Biochemist: The target is an Asp23/Gls24 family envelope stress response protein from Pseudonocardia.

Its sequence is: MTEVRYHVGERLLARLAARHARQVPGVAGLHPAGATARVEGGSAEVALAIVTRLGYNCRDVAVAVQRAVGGALTRYTGLDVRVRVTITDVLLD

The starting minibinder, 70 residues long, is: SEEMTKEEAREYFRNALNVVKRIKAMKASKEEKRKIFLKFLNQLEYPGISDKKKLEKMKKKLEEEFEKNQ

A model of the two together, with the target as the first chain:
């Protein structure tokens, strides 16, 4: 019934999440395949594996990413969006 | 912020350990590597680790790895 839309929506949502995460100060990029989304009922679960820049507090970056991505995706979709952020690497300069 | 699960904490530590290994492999003086390591260590504040002793234990293990074979 909605399977095709469901899968397409999840990939688009993951790409949007990644795009917004990259705009947050202290995010250097994402781990390969580091943005996934799952939509179930009226909610979405988004997982982001990010690479931070050296010199940025990991807690502050993670919270900023959750806030920015969660806010943007909620406004775009109207869903209850939960964002989980994992820091997998730090870009050394 | 929610407290990390044990698995999440292990993954976080494993990732941090890999960063330390890459600092050790940098083309830089020992003094410069130590400055970078300390900067990295100081940014490891994590919202899911409320137990100060656990965080210090992790930092100590990272220091041990940094000093190994240097």

Where do they meet?

Structural biologist: Along two stretches of the target: a loop running into a helix, from L54 to A62, and a mostly extended segment from R84 to L92. The binder covers them with two helices and the loop after the second. All structures and outcomes here are computed rather than measured, and reflect how a prediction rates each mutant's interface.

Biochemist: Binder Q43, in helix 2, lies against target L54 and Y56 and hydrogen-bonds to the backbone of G55 and Y56. Its own backbone pairs with that of C58. What does Q43→F do?

Structural biologist: It ranks lower, with no reliable placement on the target. The ring cannot make glutamine's hydrogen bonds and may be too bulky for this loop.

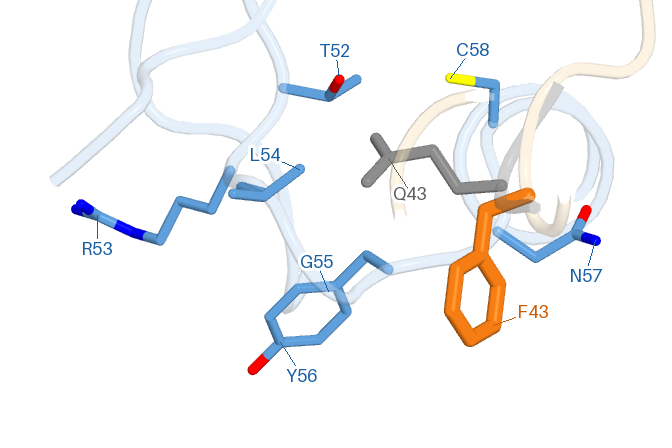
Q43→F, with the old side chain gray, the new one orange and target residues T52 to C58 blue. The close-ups each come from a single predicted structure, whose polar contacts are dashed; the text goes by what most predictions agree on, which may be fewer bonds.

Biochemist: And Q43→A, at the same target loop?

Structural biologist: It ranks about level, so the start remains the working design. Only the backbone bond to target C58 survives, which suggests that glutamine's side chain adds little overall.

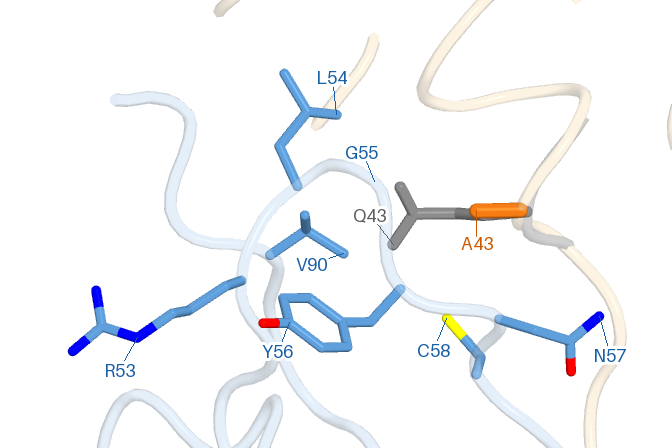
Q43→A beside target R53 to C58 and V90.

Biochemist: Binder R22, in helix 1, forms a salt bridge with target D89. How about R22→V?

Structural biologist: That comes out behind, and its position is uncertain. Valine is short and uncharged, so losing the salt bridge is the likely cost.

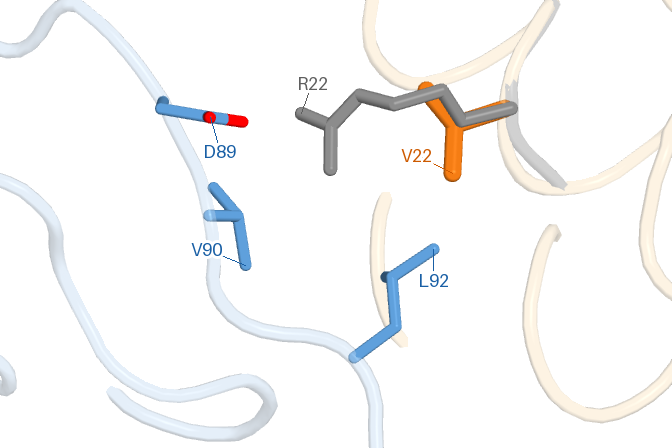
R22→V overlaid on the earlier pose, near target D89, V90 and L92.

Biochemist: On the same helix, V19 grazes target D89, V90 and L92. What happens with V19→Y?

Structural biologist: The mutant ranks lower and has no convincing fit. There may be too little room for tyrosine.

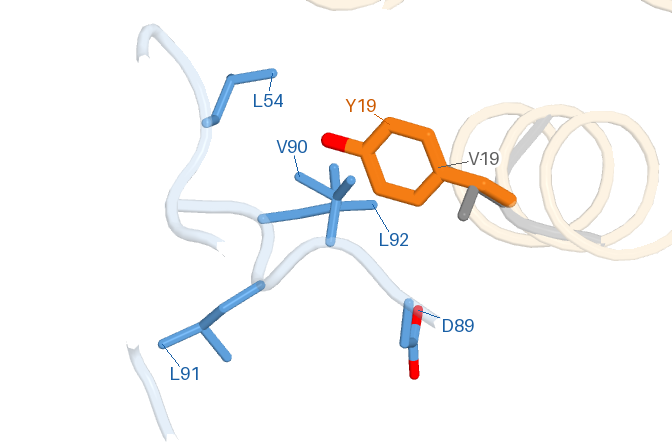
V19→Y overlaid on the earlier pose, near target L54 and D89 to L92.

Biochemist: P47, in the binder's loop, rests on target R59. What about P47→L?

Structural biologist: It falls behind, without a dependable docking. Proline restricts the backbone, so leucine may loosen the loop.

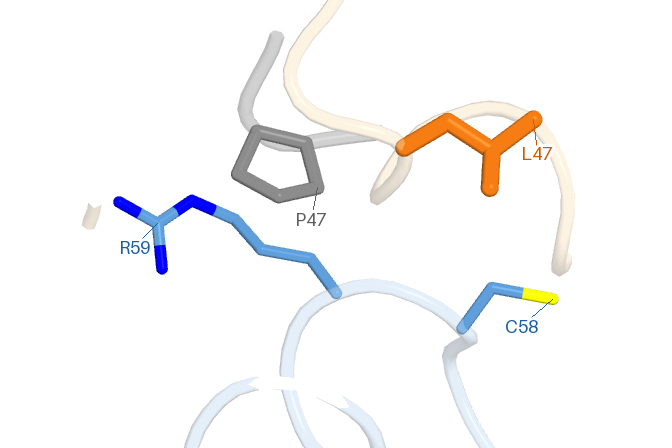
P47→L overlaid on the earlier pose, near target C58 and R59.

Biochemist: Take E8→Q, I23→M and K39→S together. In helix 1, E8 brushes target R84 and I23 meets L92; in helix 2, K39 lies over target L54 and G55.

Structural biologist: The combination ranks lower, and its arrangement is unclear. Serine may be too short to cover the target loop, but no single change can be blamed.

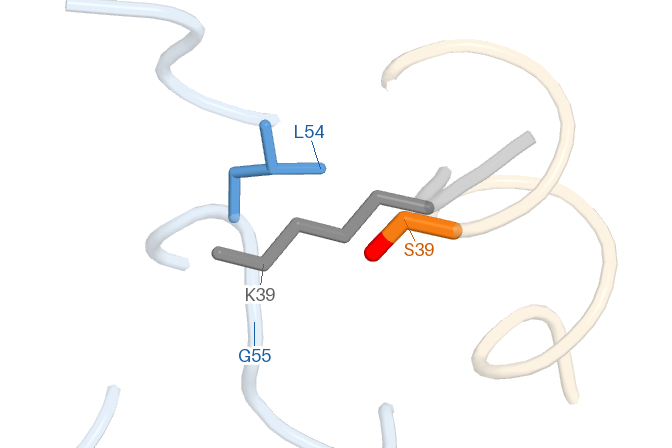
K39→S beside target L54 and G55.

Biochemist: What of E8→R, F40→I and E45→R? E8 lies near target R84, F40 in helix 2 presses on target V90, and loop residue E45 hydrogen-bonds to target N57 and pairs backbones with R59.

Structural biologist: They come out behind, with no trustworthy placement. Both new arginines could be repelled by the target's, and isoleucine may cover V90 less well, though these effects aren't separated.

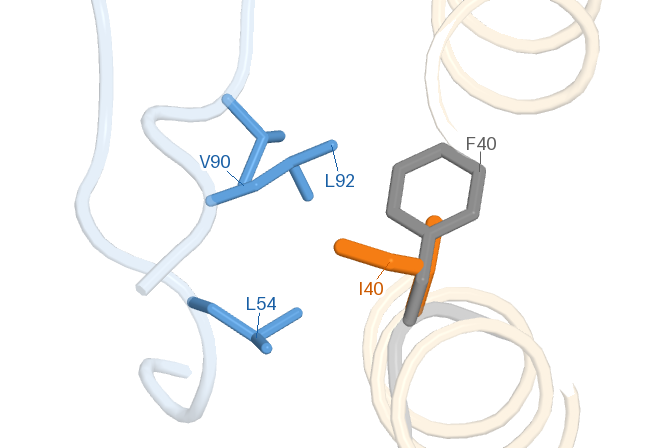
F40→I overlaid on the earlier pose, near target L54, V90 and L92.

Biochemist: And K39→H alone, where lysine covers target L54 and G55?

Structural biologist: It ranks lower, and the docking is unresolved. A compact ring probably cannot replace lysine's long, flexible carbon chain.

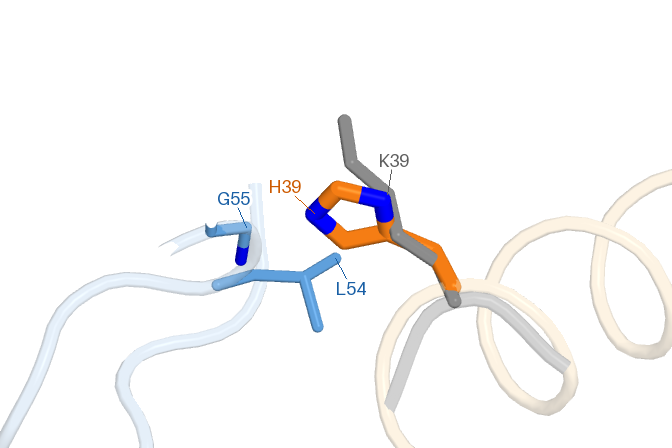
K39→H overlaid on the earlier pose, near target L54 and G55.

Biochemist: E45→D shortens the binder residue that bonds to target N57 and the R59 backbone. How does it fare?

Structural biologist: It ranks higher and becomes the working design. D45 gives up N57, keeps the backbone bond and settles against R59, while binder Y12 gains a hydrogen bond to the target's V85 backbone. The shorter acid may sit better beside the positive arginine.

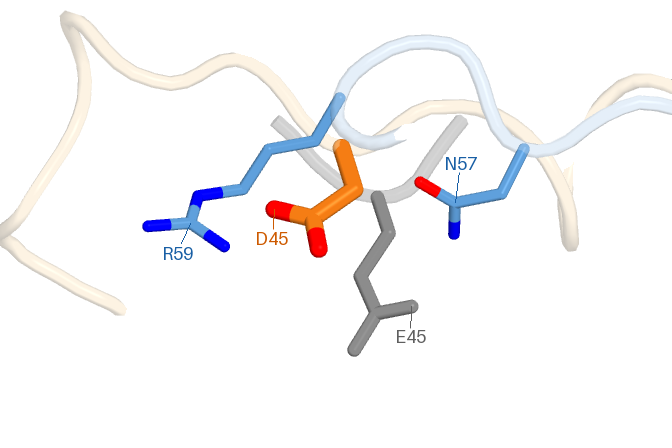
E45→D beside target N57 and R59.

Biochemist: Its loop neighbour L44 only skims target C58. What does L44→D do?

Structural biologist: It drops far behind, with no credible pose. So light a contact doesn't explain that; perhaps leucine supports the binder's own fold.

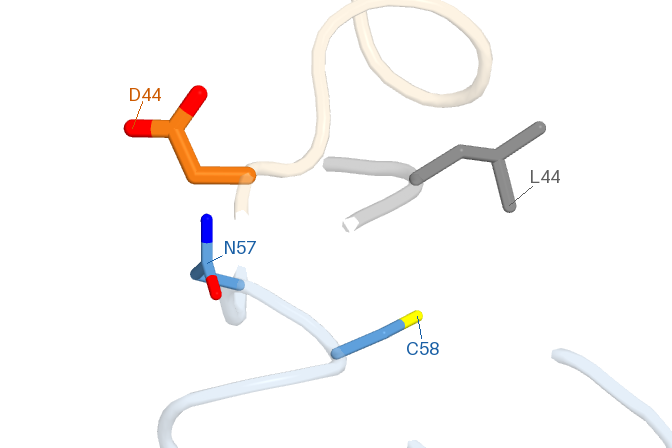
L44→D overlaid on the earlier pose, near target N57 and C58.

Biochemist: Binder Q43 keeps its target loop contacts and now also bonds to the backbone of target R53. What about Q43→Y?

Structural biologist: That ranks far lower and cannot be placed reliably. As with phenylalanine, the ring probably crowds the loop, and a hydroxyl offers no rescue.

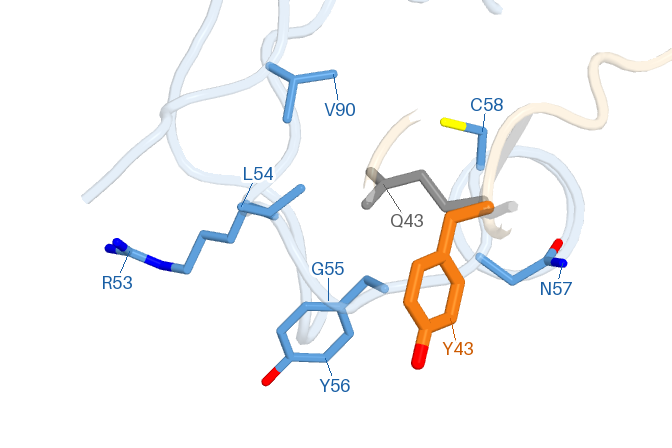
Q43→Y beside target R53 to C58 and V90.

Biochemist: Suppose Q43→I, D45→E and Y46→F come together. Q43 bonds to the target loop, D45 lies against target R59, and binder loop residue Y46 just reaches R59.

Structural biologist: The mutant comes out far behind, its contacts uncertain. It undoes the helpful aspartate and puts a branched, nonpolar residue against polar backbone. Either could hurt, as could the missing hydroxyl.

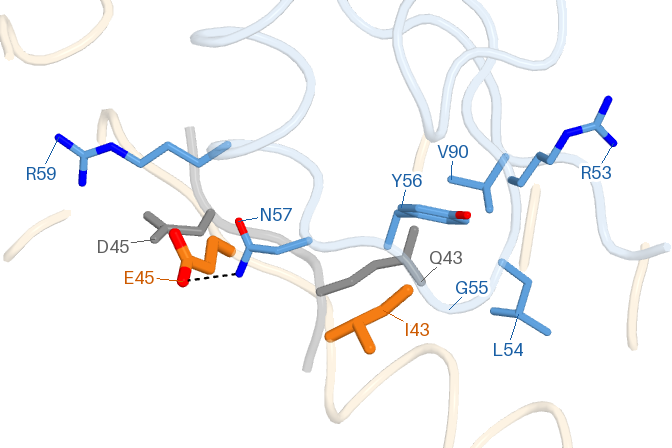
Q43→I and D45→E beside target R53 to N57 and R59.

Biochemist: And R22→G, K39→V and Y46→F? Those residues meet target D89, L54 and, faintly, R59, respectively.

Structural biologist: They rank far lower, with no settled arrangement. Glycine removes the salt bridge and may weaken helix 1, but its share of the loss is unknown.

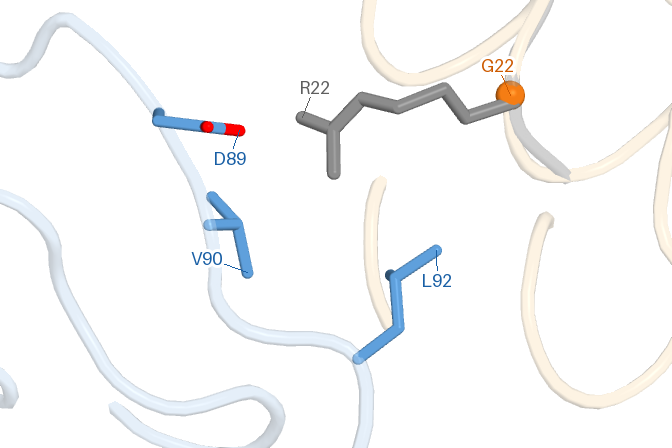
R22→G overlaid on the earlier pose, near target D89, V90 and L92.

Biochemist: How does V19→E fare, at the edge of target D89, V90 and L92?

Structural biologist: Far behind, and without a clear docking. An acid probably suits neither D89 nor its hydrophobic neighbours. Taken with the tyrosine result, this suggests a small, nonpolar residue fits best.

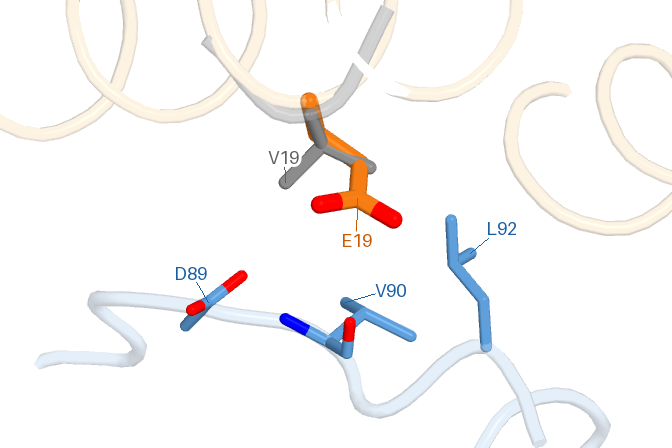
V19→E overlaid on the earlier pose, near target D89, V90 and L92.

Biochemist: Q43→N shortens the binder amide that bonds to the backbone of target R53, G55 and Y56. What follows?

Structural biologist: It ranks far higher and is carried forward. N43 nestles against target G55, Y56 and N57, hydrogen-bonds to the N57 backbone and keeps the C58 pairing, although binder Y12 loses its bond to target V85. Asparagine seems to fit where rings cannot, while making a bond that alanine lacks, with less flexibility to give up than glutamine.

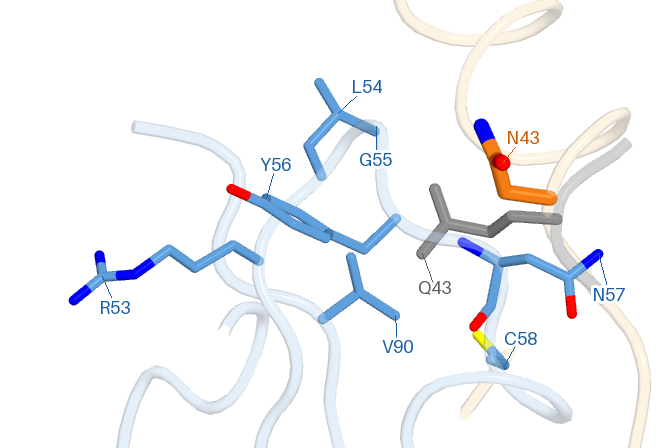
Q43→N beside target R53 to C58 and V90.

Biochemist: The backbone of binder Y46 now hydrogen-bonds to target R59. What does Y46→Q do?

Structural biologist: It comes out far behind. That bond persists, but binder Y12 loses contact with target I87. The ring at position 46 may help hold nearby side chains in place in this design.

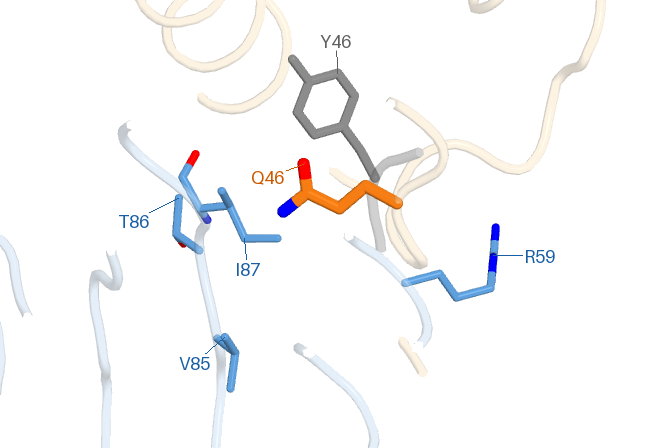
Y46→Q beside target R59 and V85 to I87.

Biochemist: Consider M26→Y, N43→K and L44→M. M26, in a binder loop, grazes target L92, N43 sits against target G55 to C58, and L44 skims C58.

Structural biologist: The set ranks far lower, with no reliable fit. Replacing the compact asparagine with a long lysine is a plausible cause, but it isn't isolated.

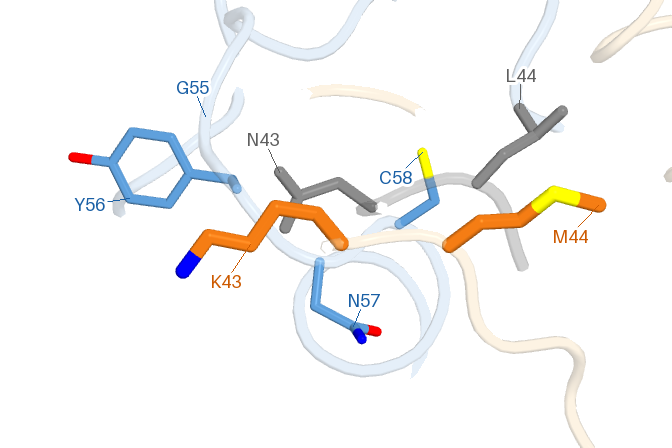
N43→K and L44→M beside target G55 to C58.

Biochemist: What about K39→L, N43→F and P47→V? K39 and N43 line the target loop, and P47 now rests on target A62.

Structural biologist: That mutant falls far behind, its pose in doubt. Phenylalanine at 43 is unfavourable alone in the starting design, and the other changes may add to the cost.

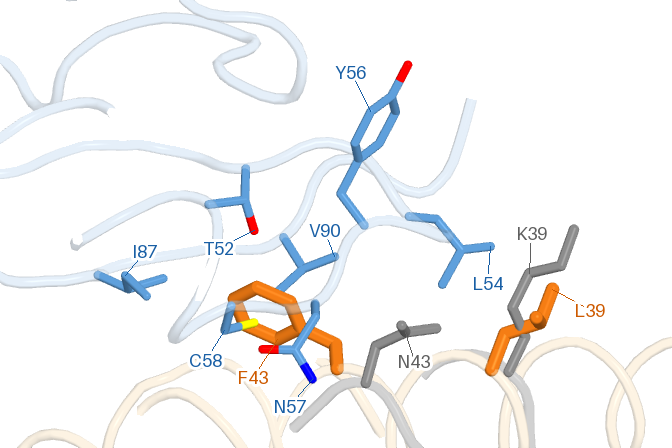
N43→F and K39→L overlaid on the earlier pose, near target L54, Y56, N57 and C58.

Biochemist: And A16→M, A28→K and Y46→Q? Neither A16 in helix 1 nor A28 in a loop touches the target steadily, while the Y46 backbone bonds to target R59.

Structural biologist: Together they come out ahead and are kept. M16 lies against target D89, Q46 meets T86 and hydrogen-bonds to the I87 backbone, and K28 makes no lasting contact. Binder M4 gains contact with target T86, as do V19 and M26 with target L92. In exchange, binder N15 stops resting on target T88, and D45 and I49 lose their backbone bonds to target R59.

Since Y46→Q alone ranks far lower, context matters. M16 may replace bulk lost with the tyrosine, letting glutamine engage the strand, but no mutant separates it from K28.

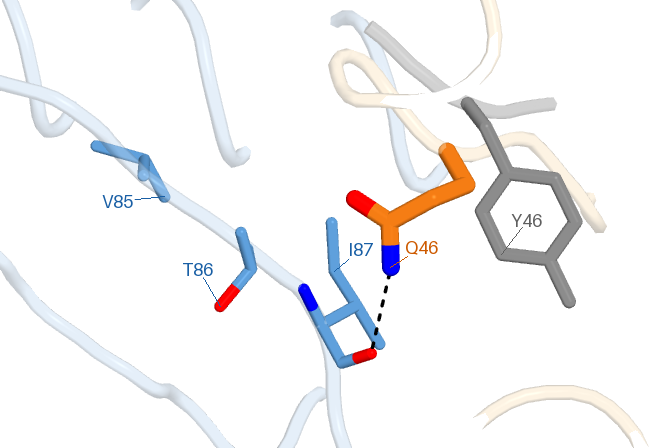
Y46→Q beside target V85, T86 and I87.

Biochemist: Which design is best overall?

Structural biologist: This one, carrying A16→M, A28→K, Q43→N, E45→D and Y46→Q. It ranks far above the start, with a confidently predicted interface.

Its sequence is: SEEMTKEEAREYFRNMLNVVKRIKAMKKSKEEKRKIFLKFLNNLDQPGISDKKKLEKMKKKLEEEFEKNQ

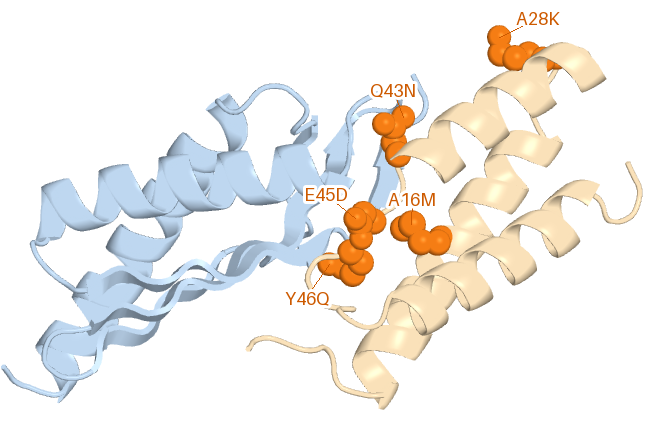
The final complex, with the target pale blue, the binder pale orange and the side chains that differ from the start as orange spheres.

Biochemist: So what does this target want from a binder?

Structural biologist: The predictions favor short polar side chains at two binder positions: asparagine at 43, bonding to the target loop's backbone, and aspartate at 45, which ends up in a salt bridge with target R59. Around them, they favor a long K39 over target L54 and G55, and a rigid P47 against target A62 and I87.

Along the extended segment, binder R22 and E8 pair with the opposite charges of target D89 and R84. Nonpolar V19, I23 and M26 surround target L92, F40 covers target V90, and Y12 covers target I87. Binder N15 and Q46 bond to the target's backbone, though Q46 is favored only in the company of M16 and K28.

The predictions argue against aromatic rings at binder positions 19 and 43, acids at 19 and 44, histidine at 39, and giving up R22 or P47. Even residues with only a light contact, such as L44, can be costly to replace.